# Substitutions in a minibinder against a ribosomal protein acetyltransferase

The target was the [ribosomal protein bS18]-alanine N-acetyltransferase from Bacillota.

Target sequence: MNNSDNILLCKATRDHIEEIFNINKLAFATPWSINSIEKEIIDNPHALYIIAVKENMVLGYGGLWIILDEGHITNIAIHPNYRRLGIASLVLSTLIEESKDRGINSITLEVRKSNLAAQNLYKKFGFIEEGCRKNYYSDNLEDAIIMWKHNI

Starting minibinder, 65 residues: MKRTNWLIVVLKDGTVDVIKAEDIDKLKKSEIKRIIRVEDLPAELVNASDEEIKEYLRGKAEELR

The two are predicted to dock like this:
Amino acid sequence: MNNSDNILLCKATRDHIEEIFNINKLAFATPWSINSIEKEIIDNPHALYIIAVKENMVLGYGGLWIILDEGHITNIAIHPNYRRLGIASLVLSTLIEESKDRGINSITLEVRKSNLAAQNLYKKFGFIEEGCRKNYYSDNLEDAIIMWKHNI
Amino acid sequence: MKRTNWLIVVLKDGTVDVIKAEDIDKLKKSEIKRIIRVEDLPAELVNASDEEIKEYLRGKAEELR
Repeated sequence: MNNSDNILLCKATRDHIEEIFNINKLAFATPWSINSIEKEIIDNPHALYIIAVKENMVLGYGGLWIILDEGHITNIAIHPNYRRLGIASLVLSTLIEESKDRGINSITLEVRKSNLAAQNLYKKFGFIEEGCRKNYYSDNLEDAIIMWKHNI
Repeated sequence: MKRTNWLIVVLKDGTVDVIKAEDIDKLKKSEIKRIIRVEDLPAELVNASDEEIKEYLRGKAEELR
């Protein structure tokens, strides 16, 4: 039995902008403006964004940029009230499957050095730590861990 | 604060180019070694010109590679 029985994974649409904006504000230190969400998530032909929906509520979202044959994850964010229900895993799994269908060969991301929970999630999906970007996050100059999933 | 659409492009010959993401298809894919997304900019660059942002990012590129 799993908590995801009624959770649907689908592409983000314009109808979801406000809910994505609210989750982004709750999840990130430097949130996007609503105009940036529309431009980057809905109207960007180089991006792929997936939402997790239950009973017409957006519980989380995540996405990537398609650059050459690589997927570059931009963020994965789950509404705080719905964390620890495996939703991030469903979003990530869907992103990987959609990437395979588009001929993407590898996926990469940056994650805060201090965010061990996210790092462990990515490791469960076969991502491997391959480097570090010094002073990557502008808010506190924290290093990023660079992780890759190859031969997806 | 606004996410940026800047990319740092490391070419196979070791040179670095800084471009907006919308311009990626103007580059020859065969000449690209690595692409680094710029997630945000320091607060003092929020209203800076493209040339000022490029100069900053070229200087930052060694740390981000």

On the target, the site included nonpolar strand residues such as W65 and I67, the region around W32 and E40, and a mostly loop stretch from R133 to D139. All structures and outcomes here were computed from predicted models of the interface, and none was measured.

## I36E

Replacing I36 in the binder's third strand with glutamate left predicted binding about the same. The substitution traded a branched hydrocarbon for a negative charge, but neither design could be placed reliably on the target, so there were no contacts to compare. The start remained the running best.

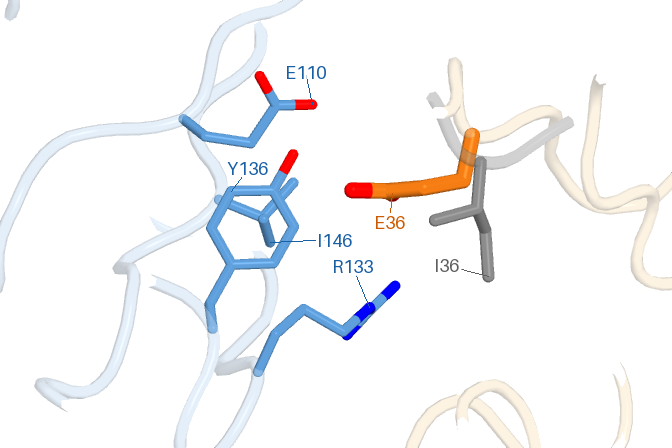
I36E, with the old side chain in gray, the new one in orange, and target E110, R133, Y136 and I146 in blue. Each close-up shows one of several predicted models, with close polar atoms joined by dashes; some don't hold up in repeat predictions, and the text doesn't count them.

## I36Y

With tyrosine at the same position, the design was expected to be a weaker binder than the start. Its placement was again uncertain, so contacts could not explain why the larger aromatic side chain fared worse. I36 stayed.

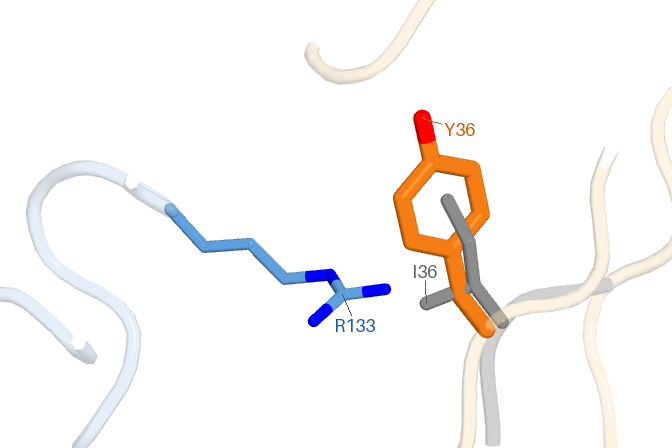
I36Y shown with target R133.

## E39Y

E39Y, in a binder loop, gave a design expected to bind more strongly. The model now settled into a defined pose, with Y39 lying against target Y136 and Y137 and its backbone hydrogen bonding to Y136. An aromatic ring probably suited those tyrosines better than a carboxylate did. This design became the running best.

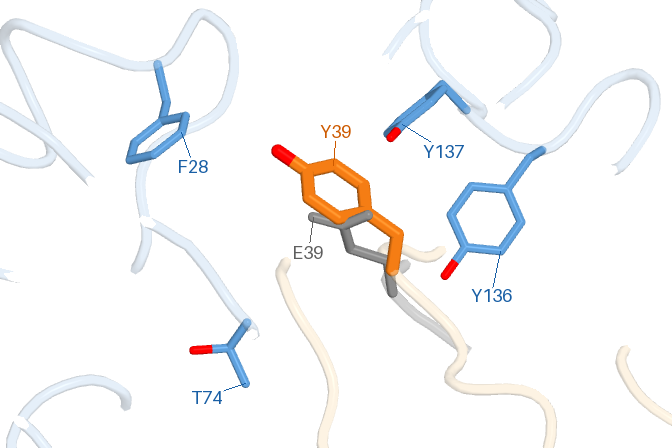
E39Y shown with target F28, T74, Y136 and Y137.

## A21L

The loop substitution A21L was expected to make a much stronger binder. Alanine had reached only target W65, whereas leucine also met H46 and I67. The longer nonpolar side chain likely covered this patch more fully, outweighing the loss of packing between binder R37 and target T74. L21 was carried forward.

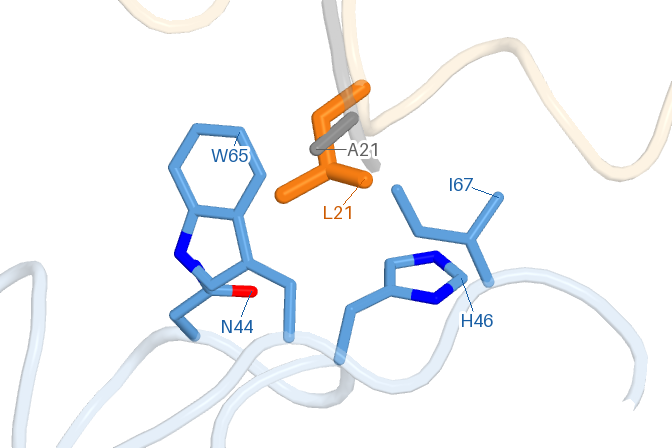
A21L shown with target N44, H46, W65 and I67.

## R65Q

Changing the binder's last residue from arginine to glutamine strengthened predicted binding. Arginine had made no lasting contact, and glutamine only grazed target C132 and R133. Elsewhere, binder I24 gained packing against target L68, and binder L64 against target Y136. Removing a positive charge near target R133 may have helped the end of the helix settle. Q65 joined the running best.

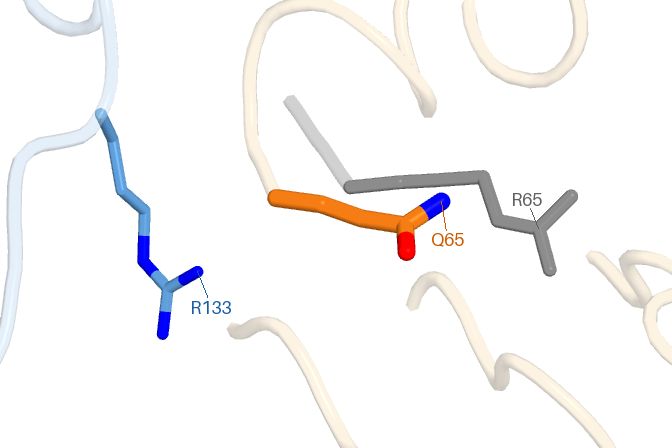
R65Q shown with target R133.

## K29R, K60E and E63R

A design combining K29R in a loop with K60E and E63R in the helix was expected to bind about as well as the running best. R29 kept lysine's contacts with target L68 and D69 and added a salt bridge to E70. E60 lost lysine's hydrogen bond to the target N135 backbone. R63 hydrogen bonded to the backbone of target K134 and N135 but no longer packed against N135.

Gains and losses may have cancelled, though the separate effects could not be resolved. None of these substitutions was kept.

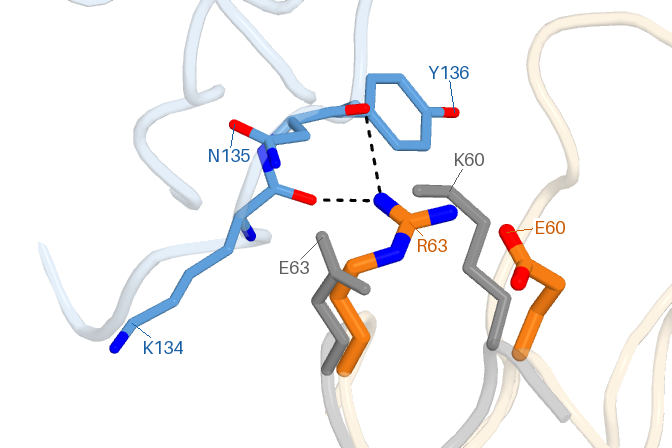
E63R and K60E shown with target K134, N135 and Y136.

## L21A

Returning loop position 21 to alanine produced what was expected to be a far weaker binder. The short side chain held on to target W65 but lost H46 and I67, and new packing between binder I35 and target L68 did not compensate. This supported the inference that the patch needed leucine's reach, and L21 stayed.

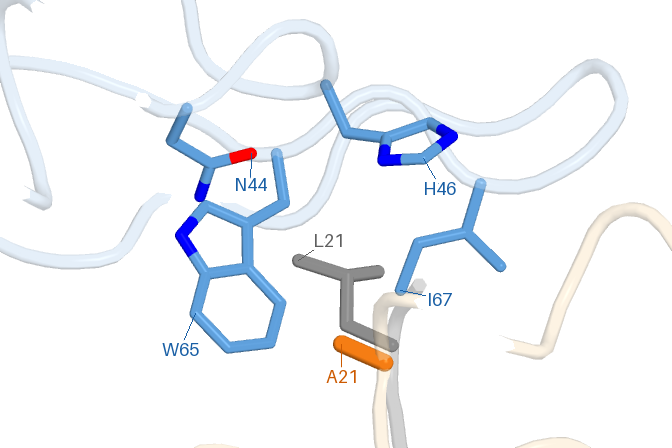
L21A shown with target N44, H46, W65 and I67.

## K60V

K60V, in the helix, weakened predicted binding sharply. Lysine's hydrogen bond to the target N135 backbone disappeared, and valine found no steady partner. Binder E63 also lost its hydrogen bond to target N135, while binder L64 lost its backbone hydrogen bond to target R133 and its packing against Y136. Valine branches at the beta carbon and fits helices poorly, so it may have unsettled this whole segment. K60 was retained.

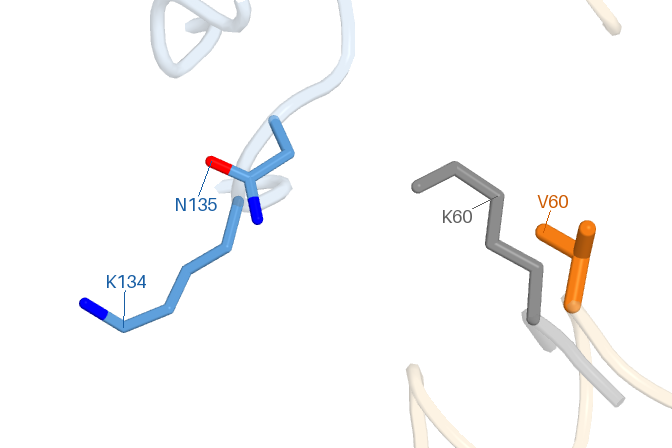
K60V shown with target K134 and N135.

## Q65M

Methionine in place of the terminal glutamine made no appreciable difference to expected binding. Both only brushed target C132 and R133. Because a polar and a nonpolar residue served equally, the earlier gain here probably came from removing arginine. The running best kept Q65.

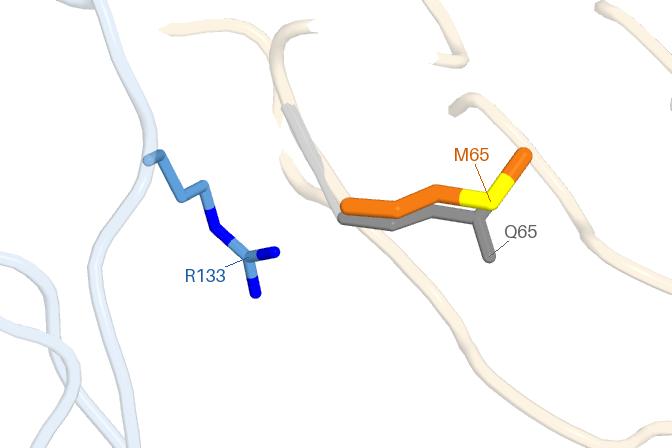
Q65M shown with target R133.

## D40Q

The design carrying the loop substitution D40Q was expected to be a much weaker binder. Aspartate had sat against target S138, hydrogen bonding to both its backbone and its side chain, while glutamine hardly touched it. Packing was also lost between binder I36 and target R133, and between binder Y39 and target Y137. The short carboxylate seemed to anchor the loop with a geometry that the longer, neutral amide could not match. D40 stayed.

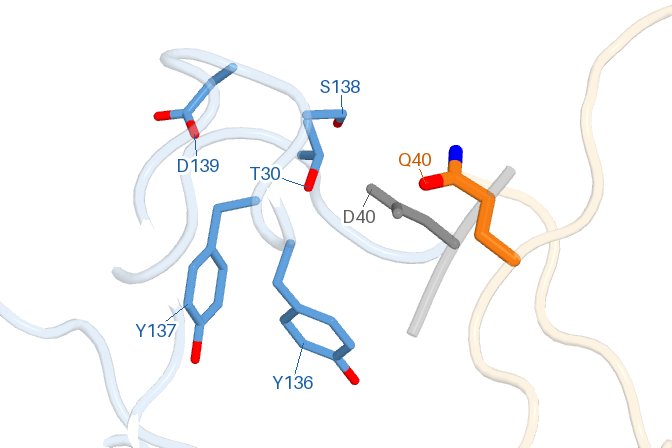
D40Q shown with target T30, Y136, Y137, S138 and D139.

## E22S

Predicted binding was essentially unchanged by E22S. Glutamate and serine each made only glancing contact with target H46, suggesting that this loop position contributed little despite being next to binder L21. The substitution was not carried forward.

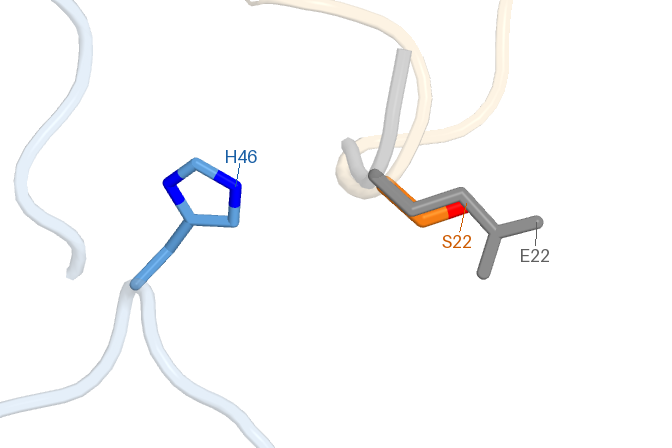
E22S shown with target H46.

## K29M

With K29M, the design was expected to be neither a stronger nor a weaker binder. Methionine still rested against target L68 but gave up lysine's packing and salt bridge with D69, and binder I24 lost contact with target L68. The salt bridge apparently added little, as often happens when water competes for the charges. K29 remained in this loop.

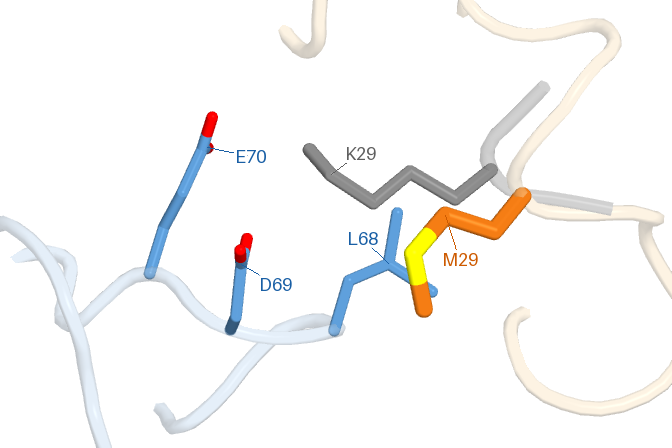
K29M shown with target L68, D69 and E70.

## K60T

Threonine at helix position 60 was expected to give a weaker binder. Like valine, it lost the hydrogen bond to the target N135 backbone. Hydrogen bonds from binder E63 to target N135 and from binder R37 to the target I73 backbone went too. Beta branching may again have disturbed the helix, since glutamate had lost the same direct bond without a net penalty, albeit alongside other substitutions. The running best was unchanged.

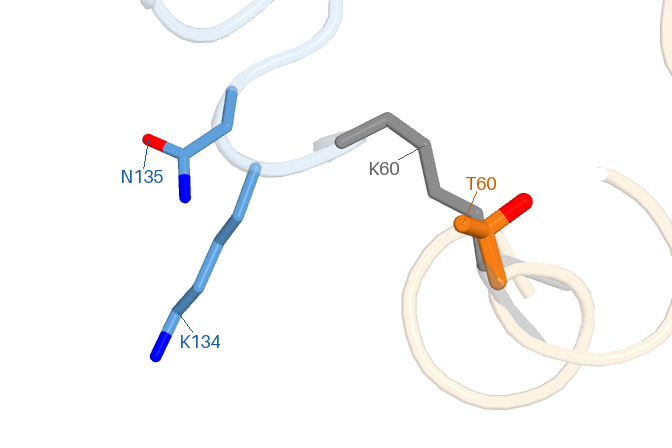
K60T shown with target K134 and N135.

## K2N, R3Y and I24V

Together, the loop substitutions K2N, R3Y and I24V were expected to yield a stronger binder. N2 lightly touched target T30 and W32, where lysine had had no stable contact. R3 had packed only against target W32, while Y3 also reached S36 and E40 and hydrogen bonded to E40. V24 kept isoleucine's contact with target I67 and exchanged L68 for H46.

The tyrosine's broader footprint was a plausible contributor, but no substitution was tested alone. All three entered the running best.

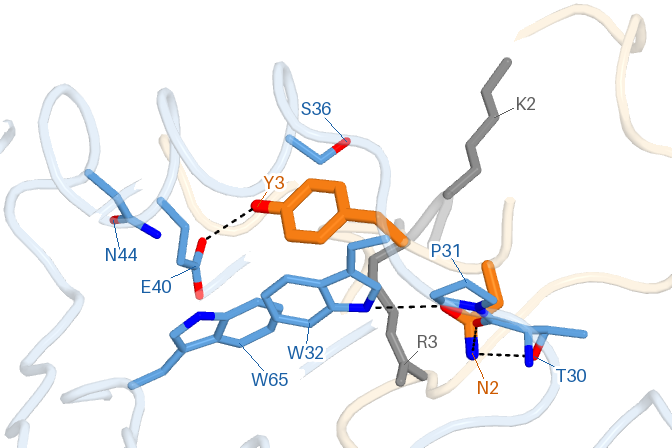
R3Y and K2N shown with target residues including T30, W32, S36 and E40.

## L64R

L64R, at the end of the helix, lowered predicted binding strength. Leucine had packed against target R133 and Y136, with a backbone hydrogen bond to R133, and arginine kept none of this. Binder E63 lost contacts with target K134 and N135, binder R37 lost its bond to target I73, and binder R34 ended up near the like charge of target R133. Lost nonpolar packing and charge repulsion could both have contributed. L64 was kept.

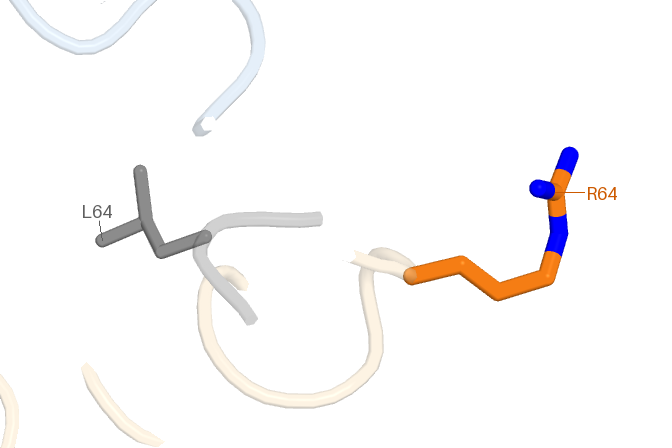
L64R, with the old binder overlaid on the new pose and no target residue near enough to be drawn.

## P42I

A weaker binder was also expected from the loop substitution P42I. Proline had only skimmed target S138, and isoleucine made no consistent contact. However, binder D40 lost its packing against target S138 and its bond to that residue's backbone, while binder R34 approached target R133. Proline's rigidity probably helped hold D40 in position, and P42 stayed.

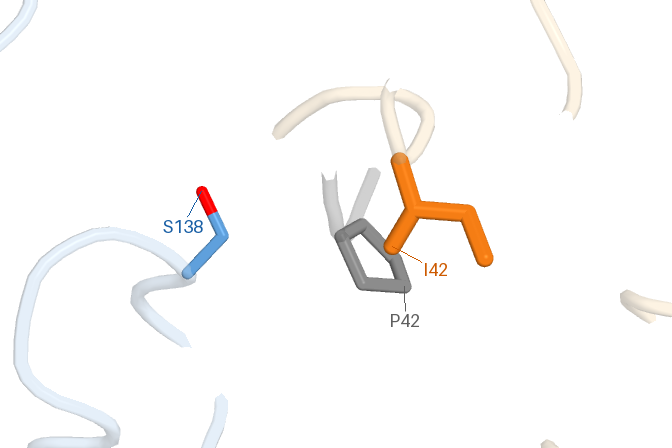
P42I shown with target S138.

## Y39P

Putting proline at loop position 39 reduced expected binding. It still touched target Y136 but lost tyrosine's contact with Y137. Binder D40 stopped packing against target S138, and binder R34 again lay near target R133. Proline likely offered too little surface to span both target tyrosines and may have reshaped the loop. Y39 was retained.

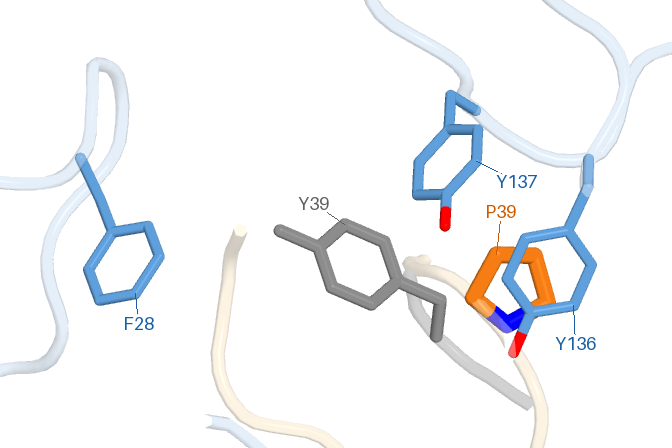
Y39P shown with target F28, Y136 and Y137.

## I35H

The I35H design, altered in the third strand, was expected to be a weaker binder. Isoleucine had contacted target I67 and H72, whereas histidine contacted I67 and L68. Binder V24 lost packing against target I67, as did binder K29 against target D69, although binder K60 regained a hydrogen bond to the target N135 backbone. A polar ring probably fitted this largely nonpolar cluster less well. I35 stayed.

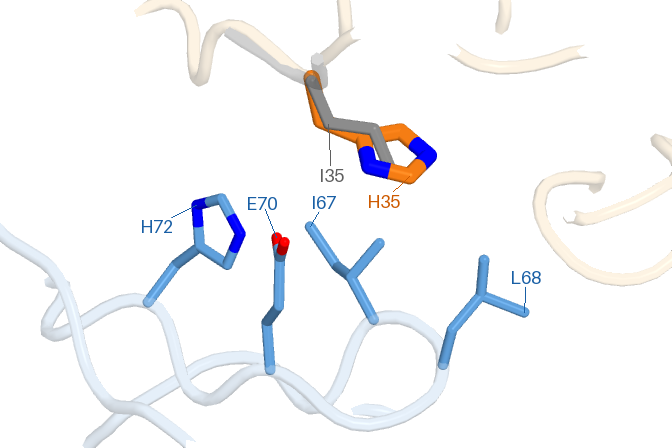
I35H shown with target I67, L68, E70 and H72.

## Y3M

Y3M, in the N-terminal loop, left the design about level with the running best in predicted binding. Methionine kept the packing against target W32 and E40 and added T74, while losing S36 and the hydrogen bond to E40. Neither that bond nor an aromatic ring appeared essential, provided a sizeable side chain covered the surface. Y3 was kept.

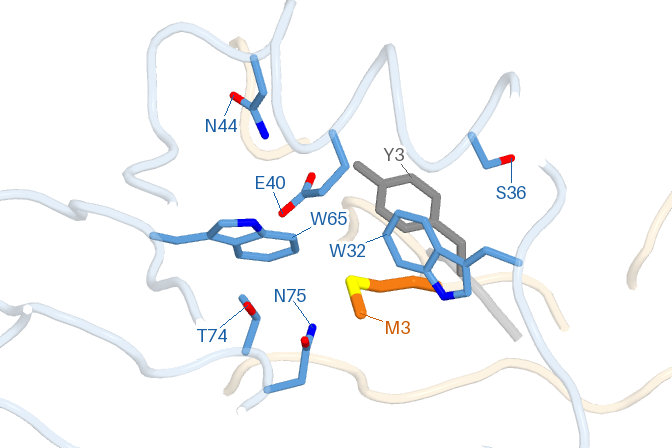
Y3M shown with target residues including W32, S36, E40 and T74.

## The overall best design and what the predictions favored

The best design in the series carried K2N, R3Y, A21L, I24V, E39Y and R65Q. It had a confidently modelled interface and was expected to be a far stronger binder than the start.

Final sequence: MNYTNWLIVVLKDGTVDVIKLEDVDKLKKSEIKRIIRVYDLPAELVNASDEEIKEYLRGKAEELQ

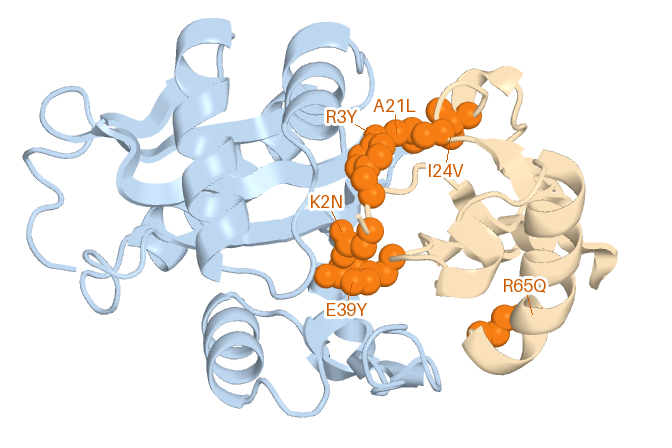
The whole final complex, with the target in pale blue, the binder in pale orange, and side chains that differ from the start as orange spheres.

The predictions favored nonpolar coverage around target W65 and I67, with leucine at binder position 21 and isoleucine at 35. Along target R133 to S138, they favored an aromatic residue at binder position 39, aspartate at 40, a supporting proline at 42 and leucine at 64. Binder R37 linked these regions and formed a salt bridge with target E110, though it was never varied. Near target W32, tyrosine and methionine served about equally at binder position 3.

Binder positions 22 and 29 tolerated the substitutions tried, and position 65 did better with a neutral residue than with arginine. The predictions argued against shrinking binder L21, making I35 polar, disturbing the loop from Y39 to P42, placing a beta-branched residue at helix position 60, or bringing positive charge toward target R133.